# Shaping a nanobody against a bacterial nuclear transport factor 2 family protein

Target sequence: MRPTVETLIKQAYTAFNNRDIDAVLMLMTPDVHWPNGWEGGYVEGHDDVRAYWTRQWKELDPYVQPISIHQREDEKIVVNVRQQVKDKHGKPLFNGMVKHIYTIESGLIKSMEIEY

Starting nanobody: EVQLQASGGGLVQAGGSLRLSCAASGRTLGISAIAWFRQAPGKEREFVTAIFLKRGSTSYTDSVKGRFTISRDNAKNTVYLEMNSLKPEDTAVYYCATRGPFLGPNLNNPSRYDYWGQGTQVTVSS

The site includes a target stretch from Pro35 to Tyr42, with Trp38 in its loop, a helix bearing Gln56 and Glu59, strands bearing Val85 and Phe94, and the terminal Tyr116. All three of the nanobody's binding loops (CDRs) reach it.

Structures and binding changes alike are computed, not measured. Each trial mutates the working design, the best nanobody so far, and is compared with it. Contact partners are target residues unless stated otherwise, and numbering runs sequentially along each chain.

## CDR2 and the target's Trp38 loop

What follows from changing serine 32 to lysine, phenylalanine 52 to tryptophan, lysine 54 to histidine and arginine 55 to tyrosine? Ser32 in CDR1 touches target Trp38, Phe52 covers Trp38 through Gly40, and Lys54 and Arg55 form salt bridges with Glu59 and Glu39, respectively.

The set is computed to be strongly unfavorable, and no reliable pose emerges. Removing both salt-bridging side chains may contribute, but no single mutation can be blamed.

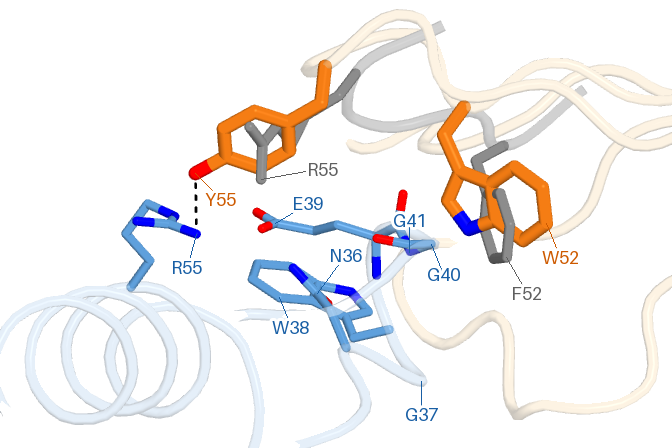
Phenylalanine 52 to tryptophan and arginine 55 to tyrosine near target Trp38, Glu39 and Arg55, with old side chains gray, new ones orange and target residues blue. Only one of the repeated predictions is pictured each time, with dashes for its possible hydrogen bonds; a bond that most other predictions lack is treated as absent in the text.

How does the nanobody take lysine 54 to arginine with proline 105 to valine? Lys54 pairs with target Glu59, while Pro105 in CDR3 rests on Pro35, Gly41 and Tyr42.

The pair is predicted to stabilize the complex and enters the working design. Both new residues keep the old partners, and the nanobody's Arg27 no longer sits near the like charge of target Lys91. The source of the gain is unclear.

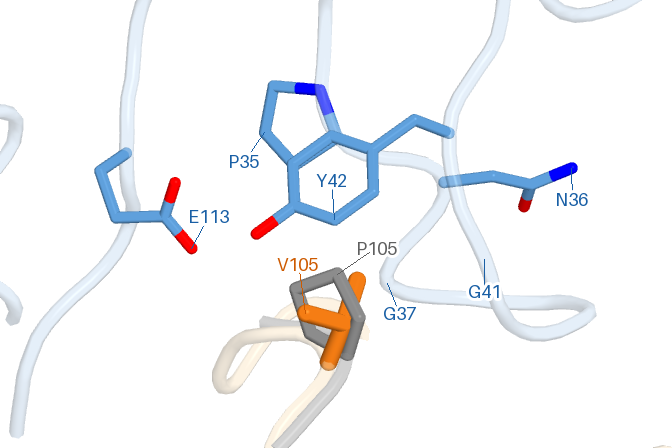
Proline 105 to valine beside target Pro35, Gly41 and Tyr42.

What if arginine 54 to lysine and valine 105 to proline undo those changes, alongside phenylalanine 52 to tyrosine and serine 57 to tyrosine? Arg54 bridges to target Glu59, Val105 meets Pro35, Gly41 and Tyr42, Phe52 covers the Trp38 loop, and Ser57 grazes Glu39 and Gly40.

Together they are predicted to destabilize the complex greatly. Positions 52 and 54 keep their partners, Tyr57 lies on Gly40 and Gly41, and Pro105 retains only Tyr42. The added bulk at 57 may displace the proline.

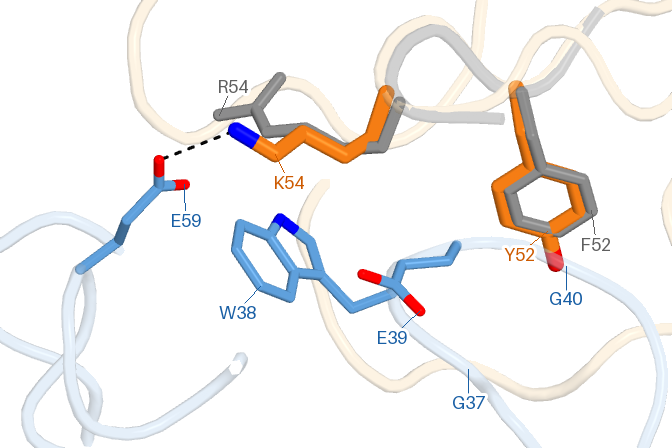
Phenylalanine 52 to tyrosine and arginine 54 to lysine near target Trp38, Glu39 and Glu59.

What does arginine 54 to phenylalanine do alone? The arginine lies against target Trp38 and Glu39 and pairs with Glu59.

This mutation is computed to be highly unfavorable. The ring keeps Trp38 but loses both glutamates, suggesting that this acidic spot needs a positive charge.

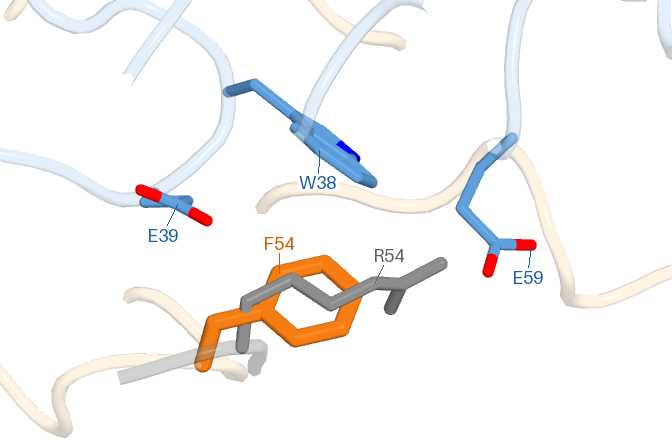
Arginine 54 to phenylalanine among target Trp38, Glu39 and Glu59.

## The rim and the hydrophobic center

How do arginine 27 to tryptophan, serine 32 to aspartate, serine 57 to glycine and arginine 112 to glutamate fare? Arg27 hydrogen-bonds to the backbone of target Pro92, Ser32 touches Trp38, Ser57 brushes Glu39 and Gly40, and Arg112 leans on Tyr116.

A large destabilization is predicted, with no dependable pose. One possible cause is adding negative charge against a site that already presents several glutamates.

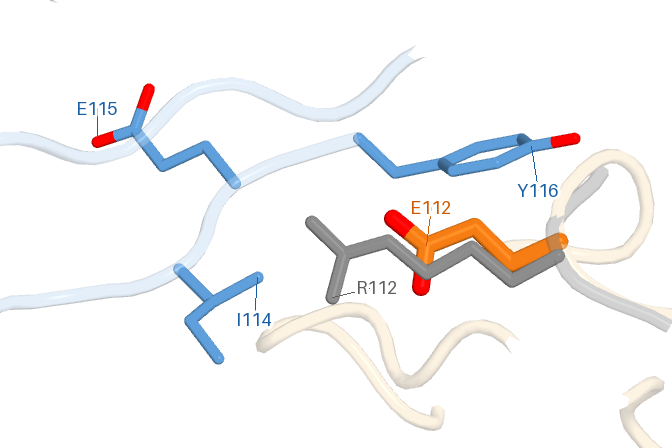
Arginine 112 to glutamate near target Glu115 and Tyr116, with the variant laid onto the earlier design's pose.

What comes of phenylalanine 52 to valine with phenylalanine 102 to glycine? Phe52 covers the target's Trp38 loop. Phe102 nestles among Trp38, Gln56, Leu60, Pro62, Gln83 and Val85, its backbone hydrogen-bonded to Gly37.

The pair is computed to be very unfavorable, and the nanobody cannot be placed with confidence. Losing both rings probably strips too much nonpolar surface from around Trp38.

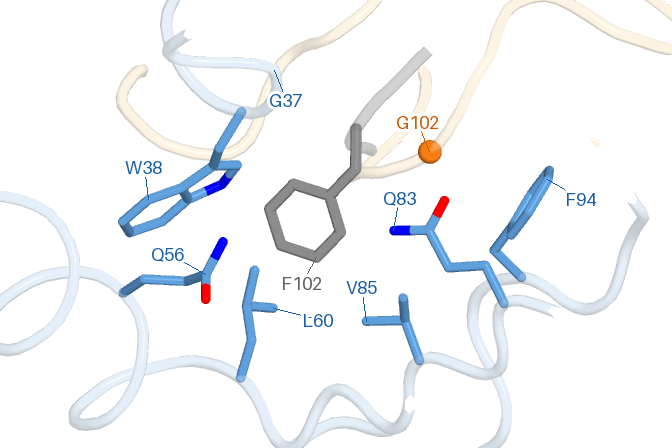
Phenylalanine 102 to glycine near target Trp38, Leu60 and Val85.

What about arginine 99 to tyrosine and arginine 112 to lysine, both in CDR3? Arg99 hydrogen-bonds to the backbone of target Gly37, and Arg112 contacts Tyr116.

These are predicted to destabilize the complex. Lys112 stays on Tyr116, but Tyr99 only skims that residue and gives up the Gly37 bond, while the nanobody's Val105 leaves Pro35. Those losses may account for the decline.

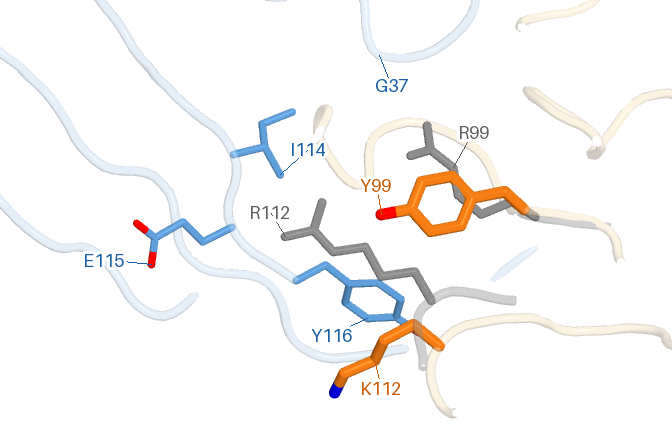
Arginine 99 to tyrosine and arginine 112 to lysine near target Gly37 and Tyr116.

What happens with arginine 27 to lysine, serine 32 to valine, serine 57 to aspartate and phenylalanine 102 to glycine? Arg27 bonds to target Pro92, Ser32 meets Trp38, Ser57 lightly touches Glu39 and Gly40, and Phe102 fills the hollow between Trp38 and Val85.

The combination is computed to be roughly neutral and is not kept. Val32 stays on Trp38 and Asp57 gains a hydrogen bond to the Gly41 backbone, but Lys27 approaches positively charged Lys91 and Gly102 makes only faint contacts. The contacts do not explain why losing the ring costs so little here.

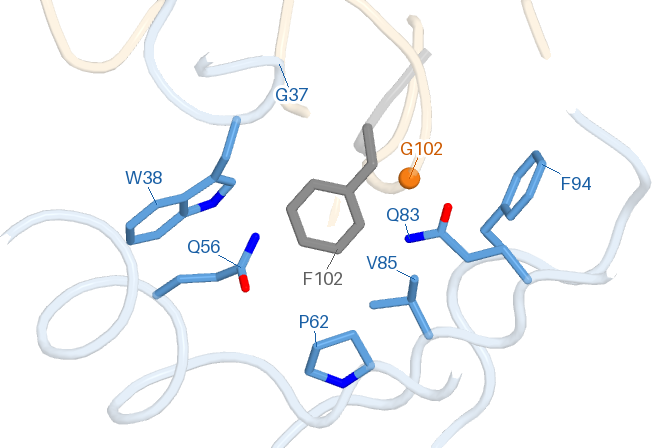
Phenylalanine 102 to glycine beside target Trp38, Gln83 and Val85.

## Position 52 and the target's Phe94–Tyr116 patch

How does phenylalanine 52 to tryptophan fare by itself? The phenyl ring lies across target Trp38, Glu39 and Gly40.

It is computed to be favorable and is carried forward. Trp52 keeps those partners and adds Gly37, probably because its broader ring covers more of the backbone that the glycines leave exposed. The same mutation was in the first trial, so a poorly performing set can conceal a useful member.

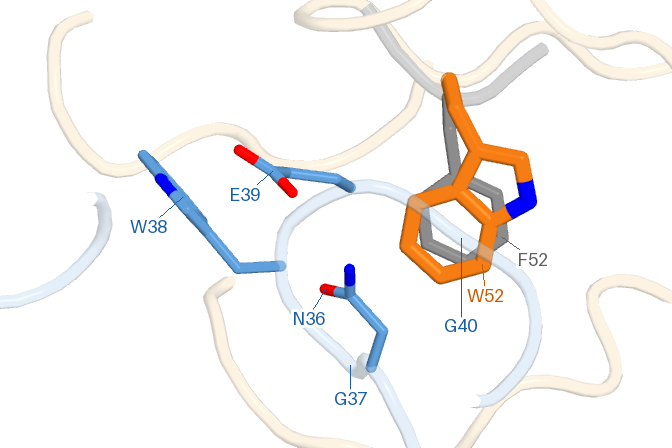
Phenylalanine 52 to tryptophan against target Gly37 through Gly40.

What results from arginine 54 to lysine, leucine 103 to isoleucine, arginine 112 to tyrosine and aspartate 114 to glutamine? Arg54 pairs with target Glu59, Leu103 rests on Phe94, Arg112 contacts Glu115 and Tyr116 and bonds to the Glu115 backbone, and Asp114 scarcely reaches Phe94.

Stabilization is predicted, and all four join the working design. Lys54 preserves the salt bridge. Ile103, Tyr112 and Gln114 all press against Tyr116, with Tyr112 also hydrogen-bonding to its backbone. Enclosing that ring plausibly helps, though no mutation earns individual credit.

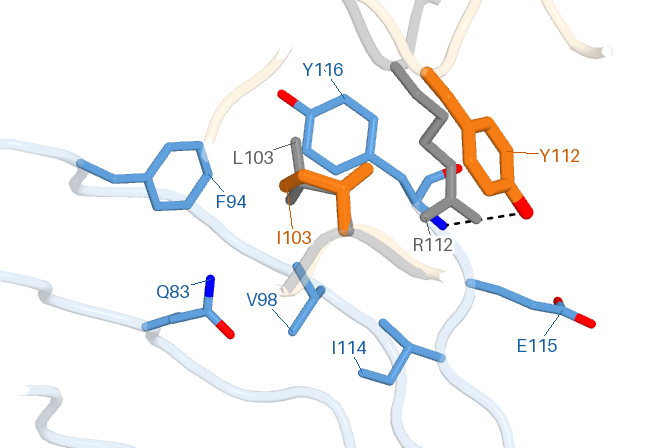
Leucine 103 to isoleucine and arginine 112 to tyrosine near target Phe94, Glu115 and Tyr116.

What is the effect of isoleucine 103 to leucine with valine 105 to threonine? Ile103 spans target Phe94 and Tyr116, and Val105 sits on Pro35, Gly41 and Tyr42.

Predicted stability is essentially unchanged, so the working design stands. Both similarly sized replacements keep their partners. Thr105 adds a hydrogen bond to Tyr42, perhaps offset by the nanobody's Gln114 leaving Tyr116.

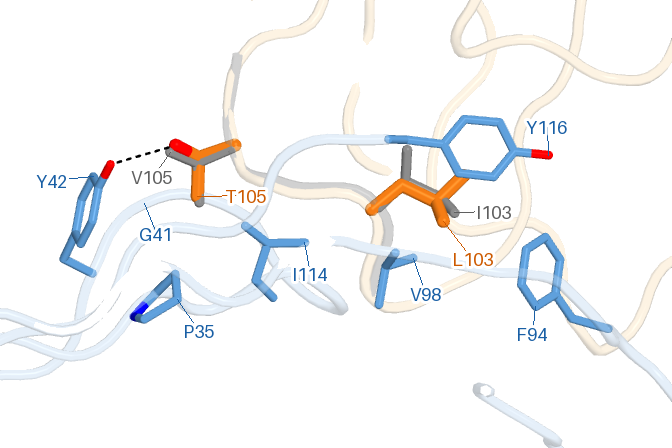
Isoleucine 103 to leucine and valine 105 to threonine near target Tyr42, Phe94 and Tyr116.

Where do serine 57 to tyrosine, valine 105 to leucine, tyrosine 112 to valine and glutamine 114 to aspartate lead? Ser57 grazes target Glu39, Val105 touches Pro35, Gly41 and Tyr42, and Tyr112 and Gln114 flank Tyr116.

They are predicted to destabilize the complex severely. Tyr57 reaches Gly40 and Leu105 keeps its neighbors, but Val112 loses Glu115 and the backbone bond, and Asp114 leaves Tyr116. A looser hold on the target's end may matter, as may Tyr57, which also appeared in an earlier unfavorable set.

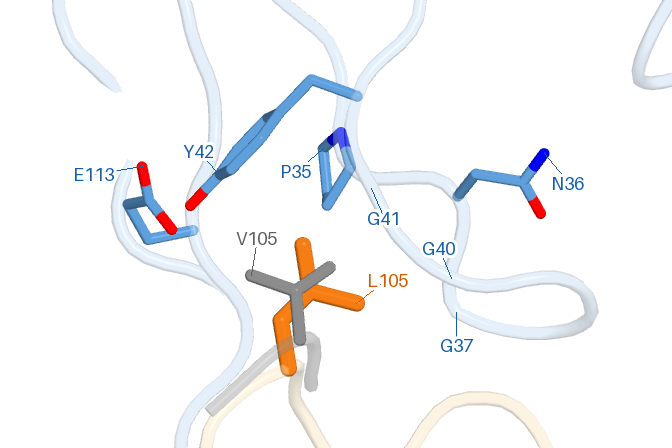
Valine 105 to leucine beside target Pro35, Gly41 and Tyr42.

## The flanks of target Trp38 and Glu39

How does the interface respond to serine 32 to methionine? The serine sits directly against target Trp38.

The result is computed to be markedly unfavorable. Met32 still touches Trp38, but CDR3 rearranges: Pro101 leaves Trp38, Phe102 trades its Gly37 backbone bond for one to Tyr116, and Ile103 leaves Phe94. The long side chain probably crowds a space where compact valine was tolerated in combination.

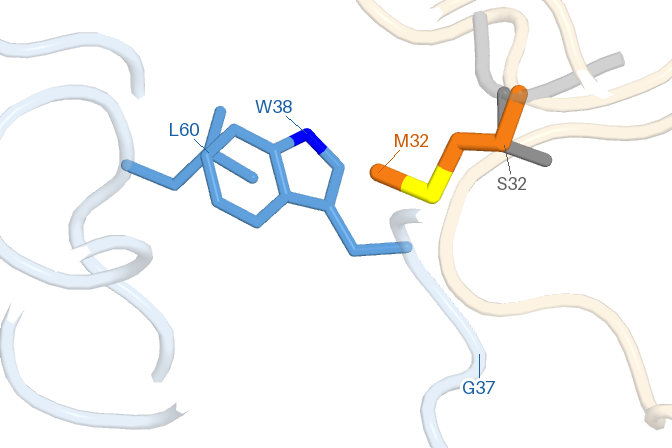
Serine 32 to methionine near target Gly37, Trp38 and Leu60.

And arginine 55 to lysine? The nanobody's Arg55 pairs with target Glu39 while lying near the target's own Arg55.

The swap is computed to be about neutral and is not adopted. Lysine keeps both the salt bridge and the like-charge neighbor, so either basic residue seems to serve.

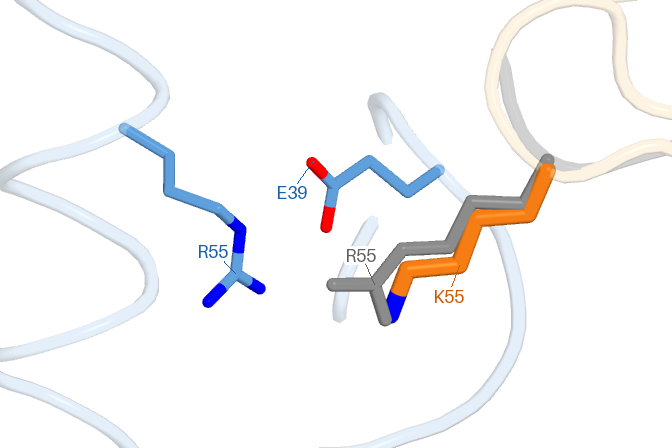
Arginine 55 to lysine beside target Glu39 and Arg55.

What do serine 32 to alanine, isoleucine 103 to glutamine, valine 105 to threonine and tyrosine 112 to glycine bring? Ser32 meets target Trp38, Ile103 spans Phe94 and Tyr116, Val105 rests on Pro35, Gly41 and Tyr42, and Tyr112 holds Glu115 and Tyr116.

This group is predicted to destabilize the complex. Ala32 and Gln103 keep their partners, and Thr105 bonds to Tyr42 but loses Gly41. Gly112 hardly reaches Tyr116, and the nanobody's Gln114 shifts to Phe94. Uncovering Tyr116 and putting a polar group between aromatic rings are plausible costs.

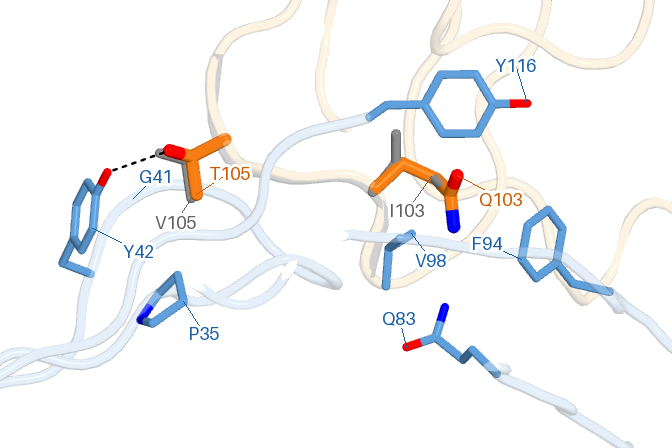
Isoleucine 103 to glutamine and valine 105 to threonine near target Tyr42, Phe94 and Tyr116.

## What this target wants

The best design carries Trp52, Ile103, Val105, Tyr112 and Gln114, with position 54 back at lysine. It has a confidently modelled interface and is predicted to form a far more stable complex than the starting nanobody.

Final nanobody: EVQLQASGGGLVQAGGSLRLSCAASGRTLGISAIAWFRQAPGKEREFVTAIWLKRGSTSYTDSVKGRFTISRDNAKNTVYLEMNSLKPEDTAVYYCATRGPFIGVNLNNPSYYQYWGQGTQVTVSS

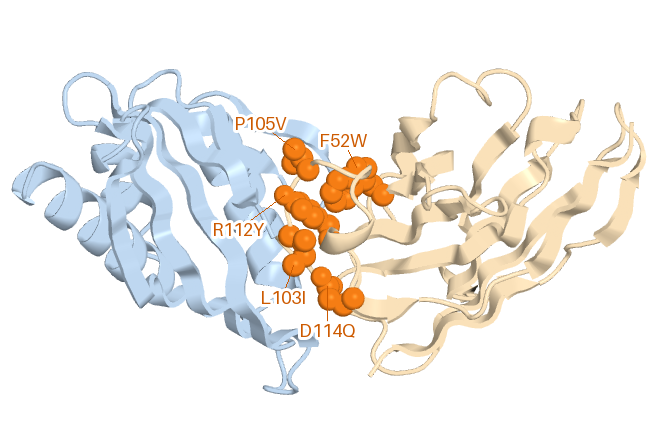
The final complex, with the target pale blue, the nanobody pale orange and side chains that differ from the start as orange spheres.

The predictions favor tryptophan at nanobody position 52 over the target's Gly37–Gly40 stretch, and lysine or arginine at 54 and 55 facing Glu59 and Glu39. In CDR3, Pro101 and Phe102 occupy the center by target Trp38 and Val85, although one combination tolerates losing Phe102. On evidence from grouped mutations, the predictions also favor isoleucine or leucine at 103, valine or threonine at 105, and Tyr112 with Gln114 around target Tyr116.

They argue most directly against a long side chain at 32 and against replacing the charge at 54 with phenylalanine. More tentatively, they disfavor tyrosine at 57 or 99 and a small residue at 112.